# Editing a minibinder against a four-helix bundle

The starting design is a 67-residue minibinder that lays two helices against its target, a four-helix bundle protein from Bacteroidota, or possibly one domain of it.

Target: MKMSNADFNEQLRRRTKDFALKVIFLSNDLPRIESAKILARQLVRSATSVAANFRSACRGRSKAEFFSKICIVVEEADETQFWLEMLQDSNIVTDERISQLHNEISQILAITTTIKHKIQSQQ

Starting design: NSSDRERRLVRILRRLDRAQDGKEELREMIREDAKNGGLTPETMKLKKKVDEQRDEVFDELDEFFAE

Predicted complex (target, then binder):
């Protein structure tokens, strides 16, 4: 990897924000049925939480604070992946956006899990 | 019977909403406890209850979609 940690963190911050925005746009296109409304609310909450907590992690003043926020990011990313699977398995979303978002959060989850484990191995 | 199945799903999802409200309350309590030196027994008890409620609902959703 040729990038500095600051560059990598900035790119991931933008990537998580862009992901959350795509989730918001998807949620606005869902059918107006009760199951879709409930799943959308949960999906938007967890996806925006991923972005907000990663941003917070980058602004933290200590390694302990960064680690604490990264743990939240991993948890919320895993939850976001689950909501996308529910939307897909329920056939509420059948177009390619569901597969694209699932792939993206899976990559974000893998990346943030690696960051978490790297910090744990340094302690 | 698709209308019965939809009603079952909505019931499970409404229980999920309530469990997620508990998770948000728990995060607030954890934040306050951290200001005061760490998790209290009260917060740890609520955490266990909230985690169990969420796990139960997630398991029900997994079972629902496996049918």

The binder's first helix runs from the target's Ser35, Ile38 and Leu39 to a charged patch around its Arg45, Glu76 and Glu79. The second helix covers the target's Phe82, Trp83 and Met86. All structures and binding effects here are computed, not measured. Each candidate edits the best design so far and is compared with it.

## 1. Positions 6 and 13

What happens on changing glutamate 6 to serine and leucine 13 to valine, both in the first helix?

Result: The candidate underperforms badly in silico and is dropped. Glu6 originally hydrogen-bonds to the target's Ser35, while Leu13 rests against its Ser35, Ile38 and Leu39. Shorter side chains may fall short of these partners, but no reliable pose emerges to show it.

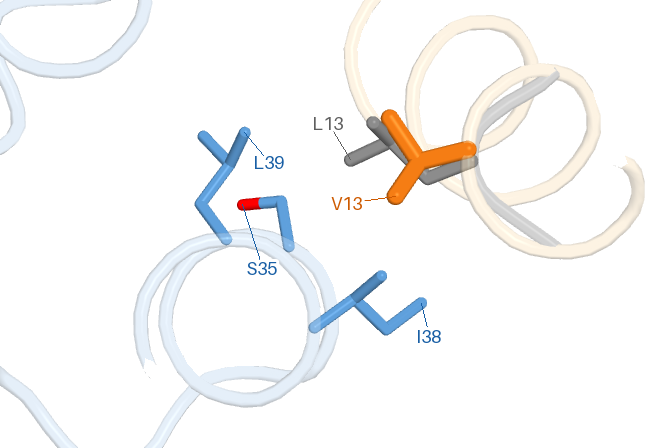
Leucine 13 to valine, overlaid on the earlier pose near Ser35, Ile38 and Leu39, with the old side chain gray, the new one orange and target residues blue. Only one of the repeated predictions is pictured each time, with dashes for its possible hydrogen bonds; the text goes by what most predictions agree on, which may be fewer bonds.

## 2. Positions 6 and 23

How does the binder fare with glutamate 6 to tyrosine and lysine 23 to leucine?

Result: Predicted binding weakens sharply, so neither edit is kept. Tyrosine puts a bulky ring in place of Glu6's carboxylate, and leucine cannot form Lys23's salt bridges to the target's Glu76 and Glu79. Either could matter, and the pose is too uncertain to say which.

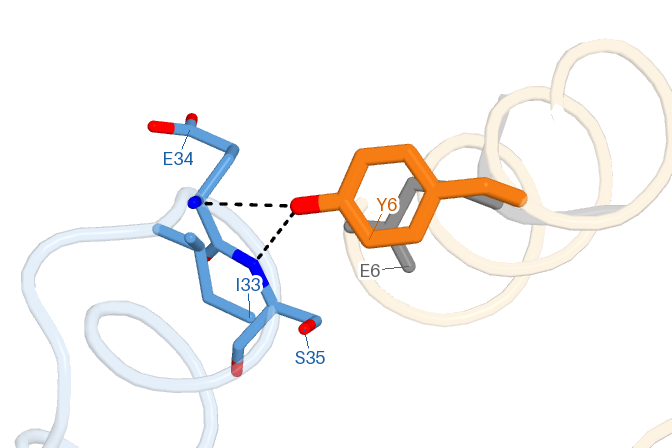
Glutamate 6 to tyrosine, with the target's Ile33, Glu34 and Ser35.

## 3. Position 58

What does phenylalanine 58 to arginine do in the second helix?

Result: It outperforms the starting design in silico and is carried forward. Phe58 lies against the target's Phe82 and Trp83. Arginine keeps the Phe82 contact and adds a salt bridge to the target's Asp78, so a long chain with a charged tip seems to suit this border between aromatic and acidic surface. The gain comes even though the binder's Glu24 and Arg54 lose their salt bridges.

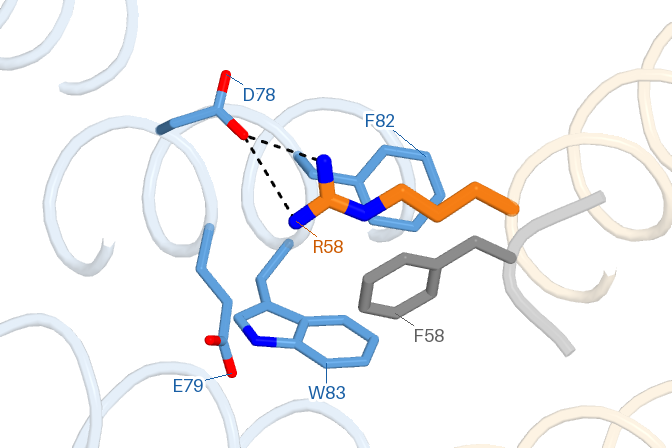
Phenylalanine 58 to arginine, with the target's Asp78, Glu79, Phe82 and Trp83.

## 4. Positions 17 and 23

What follows from aspartate 17 to serine together with lysine 23 to proline?

Result: The pair is predicted to weaken binding and is set aside. Ser17 preserves a hydrogen bond to the target's Gln42 but gives up the salt bridge to its Arg41. Pro23 no longer reaches the target's Glu76 and Glu79, and proline tends to disturb helices. The lost charge pairing is a plausible cause.

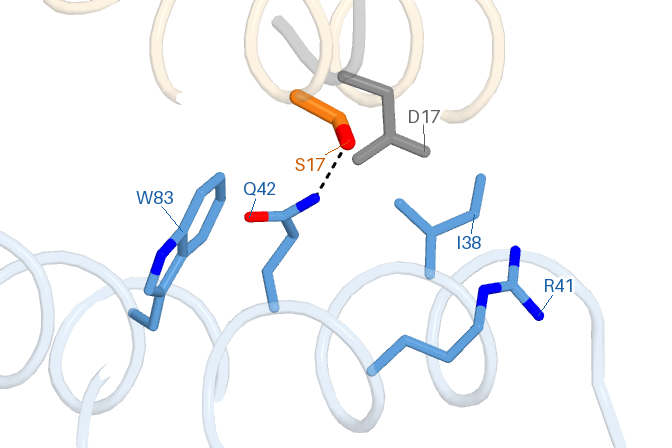
Aspartate 17 to serine, with the target's Ile38, Arg41, Gln42 and Trp83.

## 5. Positions 6 and 10

What comes of glutamate 6 to glycine and valine 10 to leucine?

Result: This candidate falls far behind in silico and is discarded. Glycine has no side chain to replace Glu6's hydrogen bonds to the target's Ser35. Leucine may also crowd the spot where Val10 meets the target's Glu34 and Ser35, though the model finds no dependable pose.

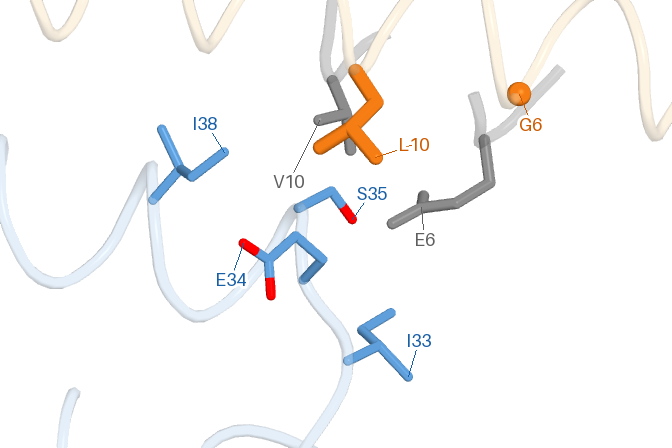
Valine 10 to leucine and glutamate 6 to glycine, with the target's Ile33, Glu34, Ser35 and Ile38.

## 6. Positions 6 and 65

How do glutamate 6 to aspartate and phenylalanine 65 to tryptophan fare?

Result: Predicted binding is much weaker, and both are dropped. Aspartate keeps the charge but has less reach toward the target's Ser35. Tryptophan adds bulk where Phe65 meets the target's Met86, Asp89 and Ser90. With the binder's placement uncertain, both explanations remain guesses.

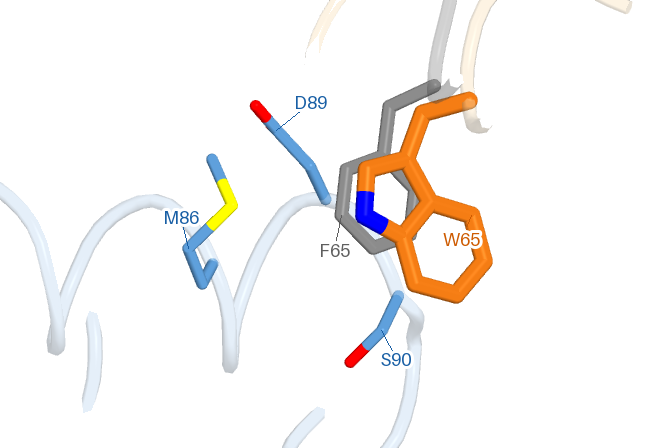
Phenylalanine 65 to tryptophan, with the target's Met86, Asp89 and Ser90.

## 7. Position 16

What is the effect of leucine 16 to glycine, midway along the first helix?

Result: The edit is predicted to strengthen binding and joins the best design so far. Leu16 touches the target's Trp83, whereas Gly16 makes no lasting contact. Since glycine also tends to destabilize helices, the contacts do not explain this gain.

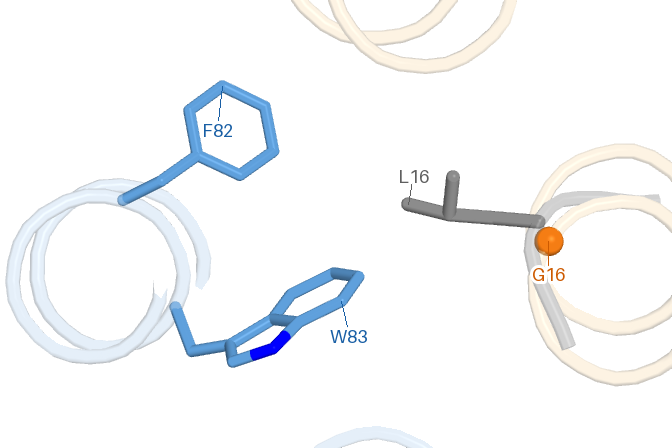
Leucine 16 to glycine, with the target's Phe82 and Trp83.

## 8. Position 65

What does a hydroxyl add, through phenylalanine 65 to tyrosine?

Result: The candidate underperforms by a wide margin in silico, so Phe65 stays. Tyr65 hydrogen-bonds to the backbone of the target's Ser90 but leaves its Met86. The pose shifts, breaking the salt bridges from the binder's Lys23 to Glu76 and Arg27 to Glu75. Accommodating the longer side chain may cost more than its hydrogen bond returns.

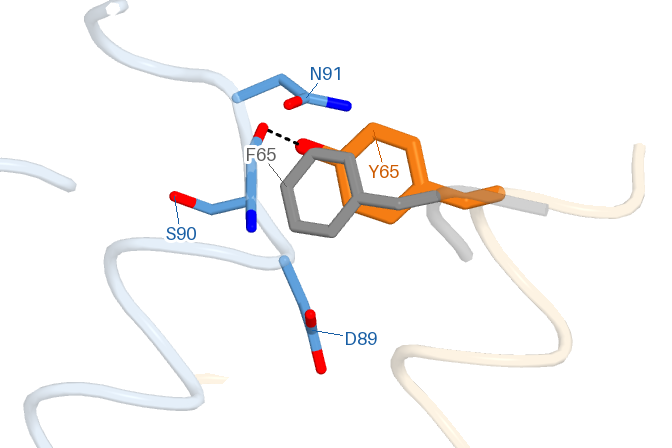
Phenylalanine 65 to tyrosine, with the old binder overlaid on the new pose beside the target's Asp89, Ser90 and Asn91.

## 9. Positions 27 and 65

What about arginine 27 to asparagine with phenylalanine 65 to valine?

Result: Predicted binding is about unchanged, and the edits are not adopted. Val65 touches the same target residues as phenylalanine. Asn27 trades salt bridges to the target's Glu75 and Glu76 for a hydrogen bond to Glu76, and escapes the like charge of its Arg45. The binder's Arg54 now pairs with Glu75, perhaps compensating.

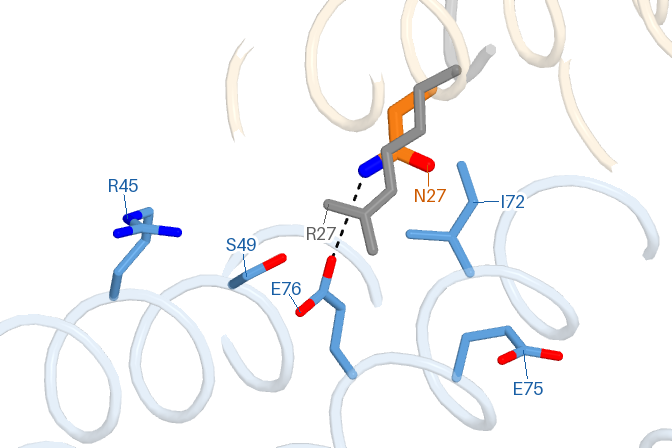
Arginine 27 to asparagine, with the target's Arg45, Ile72, Glu75 and Glu76.

## 10. Position 23

How does lysine 23 to histidine play out?

Result: It is predicted to weaken binding greatly and is not kept. Shorter and mostly uncharged, histidine replaces salt bridges to the target's Glu76 and Glu79 with a hydrogen bond to Glu79. The binder's Arg27 also loses the target's Glu75. This acidic patch appears to favor a long, positive side chain, despite the target's nearby Arg45.

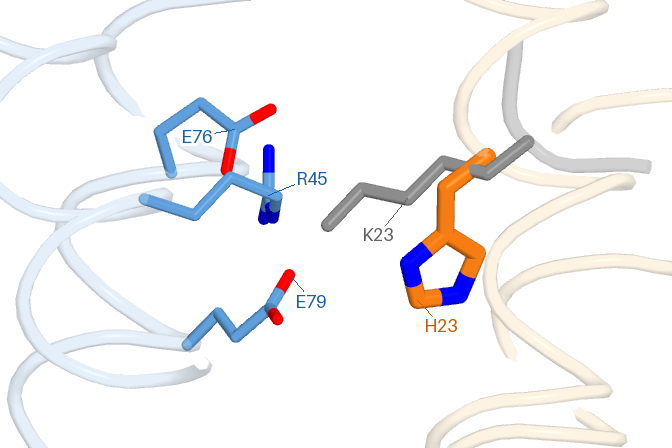
Lysine 23 to histidine, with the target's Arg45, Glu76 and Glu79.

## 11. Position 58

What happens with arginine 58 to isoleucine?

Result: The candidate underperforms severely in silico, and Arg58 remains. No credible pose is found. Isoleucine cannot pair with the target's Asp78 and, being short and branched, may cover its Phe82 less well than either arginine or phenylalanine.

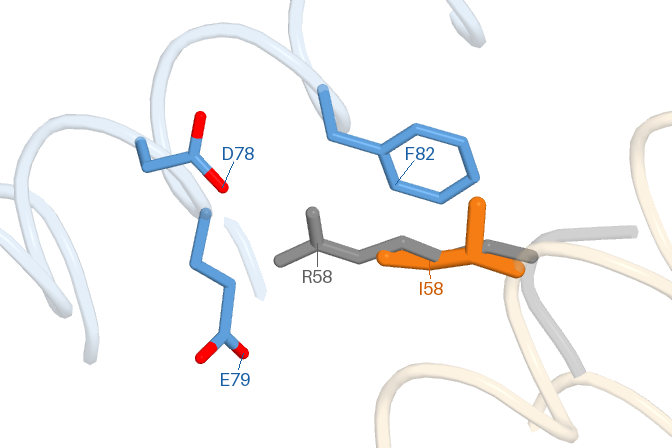
Arginine 58 to isoleucine, with the target's Asp78, Glu79 and Phe82.

## 12. Positions 17 and 31

Do aspartate 17 to glutamate and arginine 31 to lysine, which both preserve charge, make a difference?

Result: Together they outperform the best design so far in silico, and both are retained. The longer Glu17 keeps the salt bridge to the target's Arg41 and rests against its Ile38 and Gln42, though the hydrogen bond to Gln42 goes. Arg31 sits near the target's positive Lys69, while Lys31 stays clear. Better packing, less repulsion or both could be responsible.

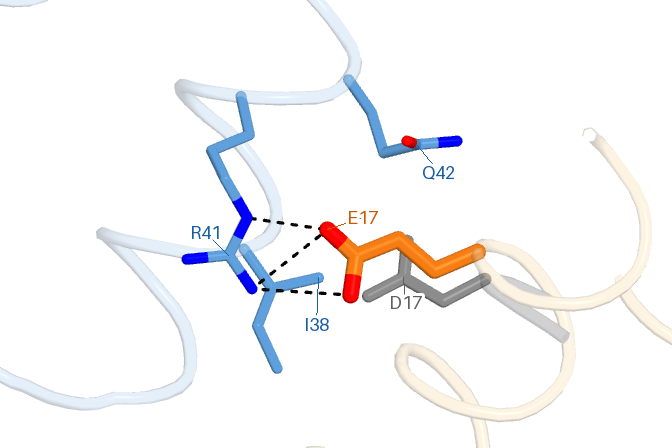
Aspartate 17 to glutamate, with the target's Ile38, Arg41 and Gln42.

## 13. Positions 24 and 62

What do glutamate 24 to aspartate and aspartate 62 to isoleucine bring, one in each helix?

Result: Predicted binding strengthens, and the pair is carried forward. Asp62 only grazes the target's Phe82 and Met86, whereas Ile62 settles against Phe82. A hydrophobic side chain plausibly suits that ring better than a charge does. Position 24 has no persistent contact before or after, but its share cannot be separated.

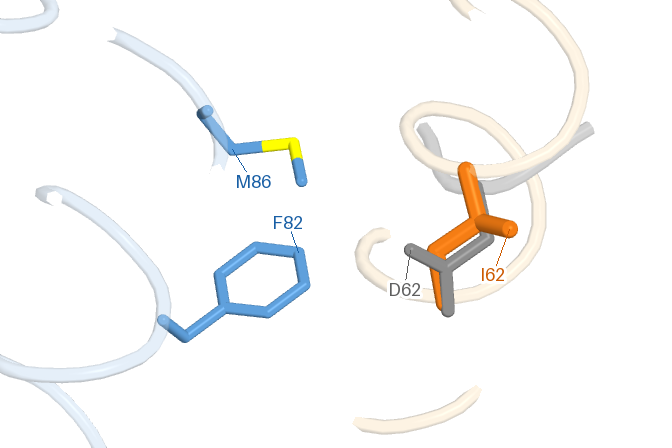
Aspartate 62 to isoleucine, with the target's Phe82 and Met86.

## 14. Positions 20 and 63

Where do glutamine 20 to threonine and glutamate 63 to alanine lead?

Result: The candidate comes out about level in silico and is not taken up. Gln20 hydrogen-bonds to the target's Arg45 and Glu79. Thr20 still touches Arg45 but bonds to the target's Gln42, as does the backbone of the binder's Gly16, which may even out the exchange. Neither residue at position 63 engages the target.

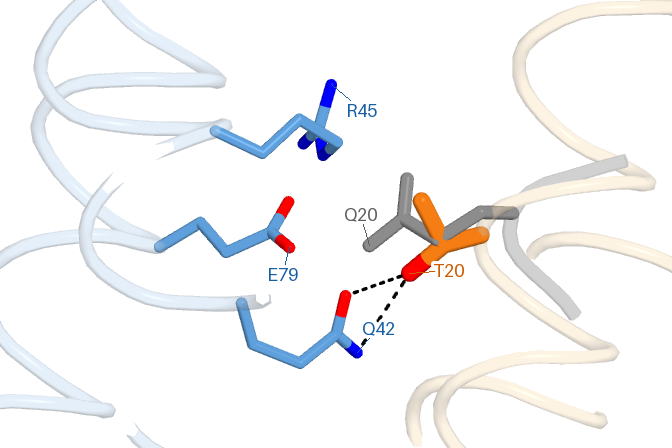
Glutamine 20 to threonine, with the target's Gln42, Arg45 and Glu79.

## 15. Position 18

What does reversing a charge do, with arginine 18 to glutamate?

Result: Predicted binding hardly moves, and Arg18 stays. Neither side chain holds a contact with the target, which probably explains the indifference.

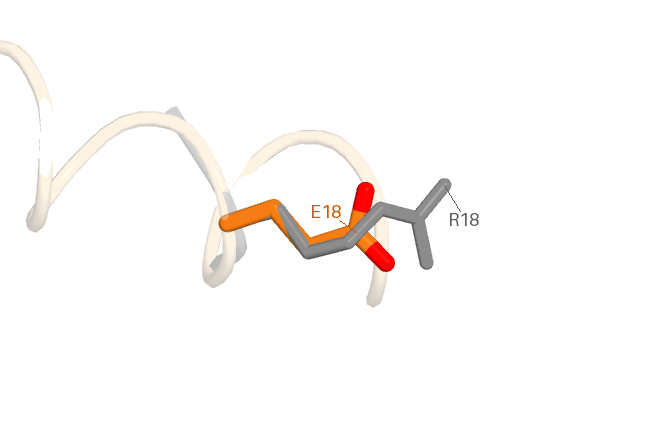
Arginine 18 to glutamate, with no target residue near enough to draw.

## 16. Positions 13 and 14

How does the binder respond to leucine 13 to methionine and arginine 14 to glutamate?

Result: The pair is predicted to weaken binding substantially and is dropped. Met13 keeps leucine's contacts and also reaches the target's Met86. Glu14, however, loses the salt bridge to the target's Glu34 and now shares its charge. The pose shifts, and the binder's Glu6 lets go of the target's Ser35. Charge reversal is a likely culprit, though methionine may contribute.

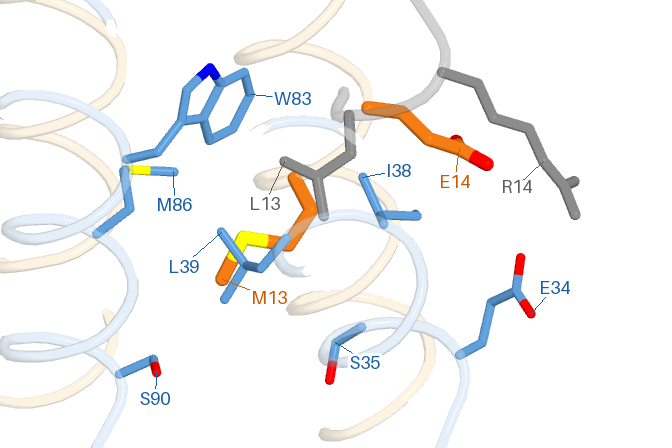
Leucine 13 to methionine and arginine 14 to glutamate, with the target's Glu34, Ser35, Ile38, Leu39 and Met86.

## 17. Position 47

What is the effect of lysine 47 to leucine in the second helix?

Result: It underperforms heavily in silico and is discarded. Lys47 has no regular partner on the target, yet the candidate yields no trustworthy pose. Interface contacts offer no explanation.

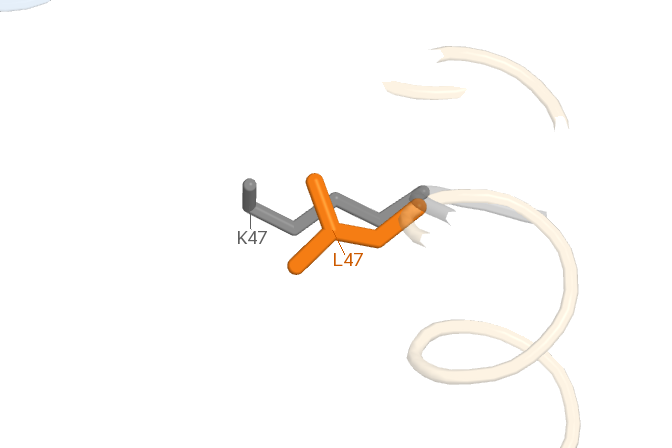
Lysine 47 to leucine, overlaid on the earlier pose, with no target residue near enough to draw.

## 18. Position 21

What follows from aspartate 21 to arginine in the first helix?

Result: There is no clear change in predicted binding, so Asp21 remains. Neither residue stays in touch with the target. The binder's Glu17 loses contact with the target's Ile38, and its Gln20 loses the hydrogen bond to Glu79, at no evident cost.

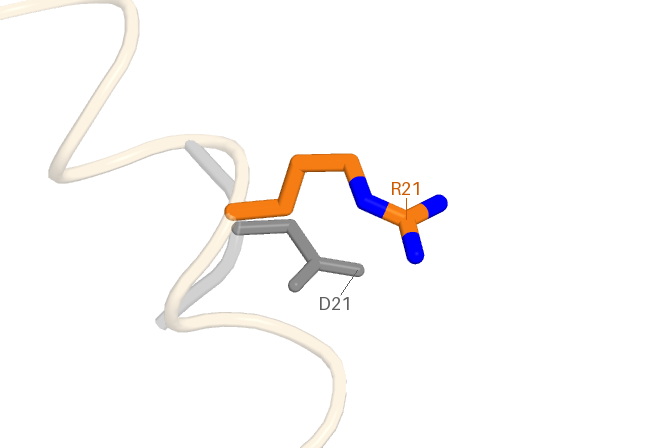
Aspartate 21 to arginine, with no target residue near enough to draw.

## 19. Positions 20 and 61

How do glutamine 20 to histidine and leucine 61 to alanine fare?

Result: Predicted binding drops steeply, and neither edit is kept. His20 preserves the hydrogen bonds to the target's Arg45 and Glu79. Leu61 spans the target's Phe82, Trp83 and Met86, but alanine reaches only Met86, and the binder's Ile62 also slips off Phe82. Lost hydrophobic packing seems the likelier cause, though neither edit is tested alone.

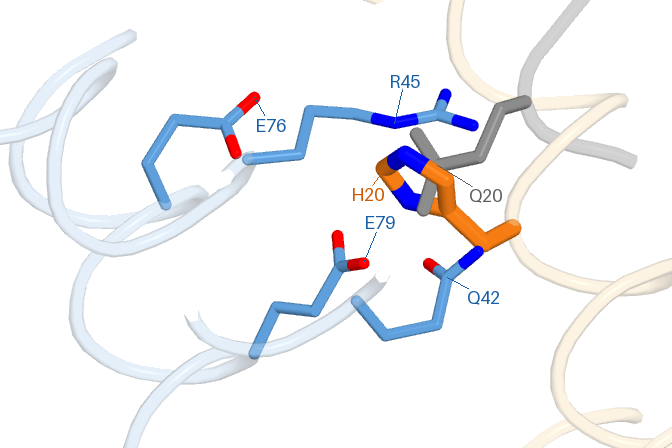
Glutamine 20 to histidine, with the target's Gln42, Arg45, Glu76 and Glu79.

## What this target wants from a binder

The best design overall is candidate 13, carrying Gly16, Glu17, Asp24, Lys31, Arg58 and Ile62. It far outperforms the start in silico, with a confidently predicted interface.

Final design: NSSDRERRLVRILRRGERAQDGKDELREMIKEDAKNGGLTPETMKLKKKVDEQRDEVRDELIEFFAE

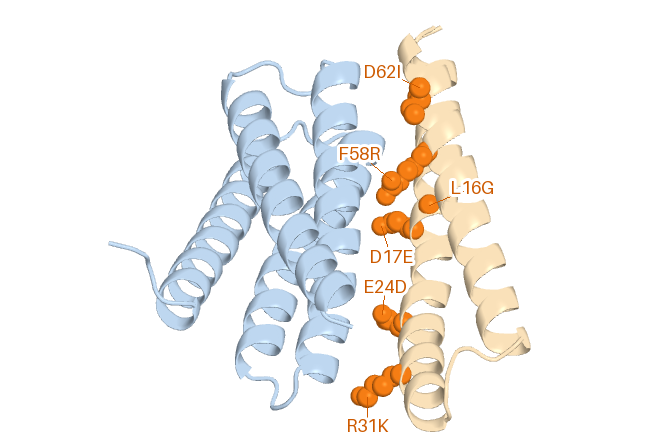
The final complex, with the target pale blue, the binder pale orange and side chains that differ from the start as orange spheres.

Along the first helix, the predictions favor hydrophobic residues at 9, 10 and 13 over the target's Ser35 region, with Glu6 hydrogen-bonding there. Every replacement of Glu6 fares badly, though always alongside another edit. They also favor matched charges: the binder's Arg14 with the target's Glu34, Glu17 with Arg41, and Lys23 with Glu76 and Glu79. Polar alternatives appear tolerable at 20 and 27, and glycine beats leucine at 16 for unclear reasons.

On the second helix, the predictions favor arginine at 58, reaching the target's Asp78 and Phe82, and hydrophobic side chains at 61, 62 and 65 over its Phe82, Trp83 and Met86.

They argue against removing the charge at 23 or 58 and enlarging Phe65 and, less directly, against reversing the charge at 14 or shrinking Leu61. Positions away from the interface also deserve care: 18 and 21 tolerate charge reversal in silico, but leucine at 47 is predicted to be very costly.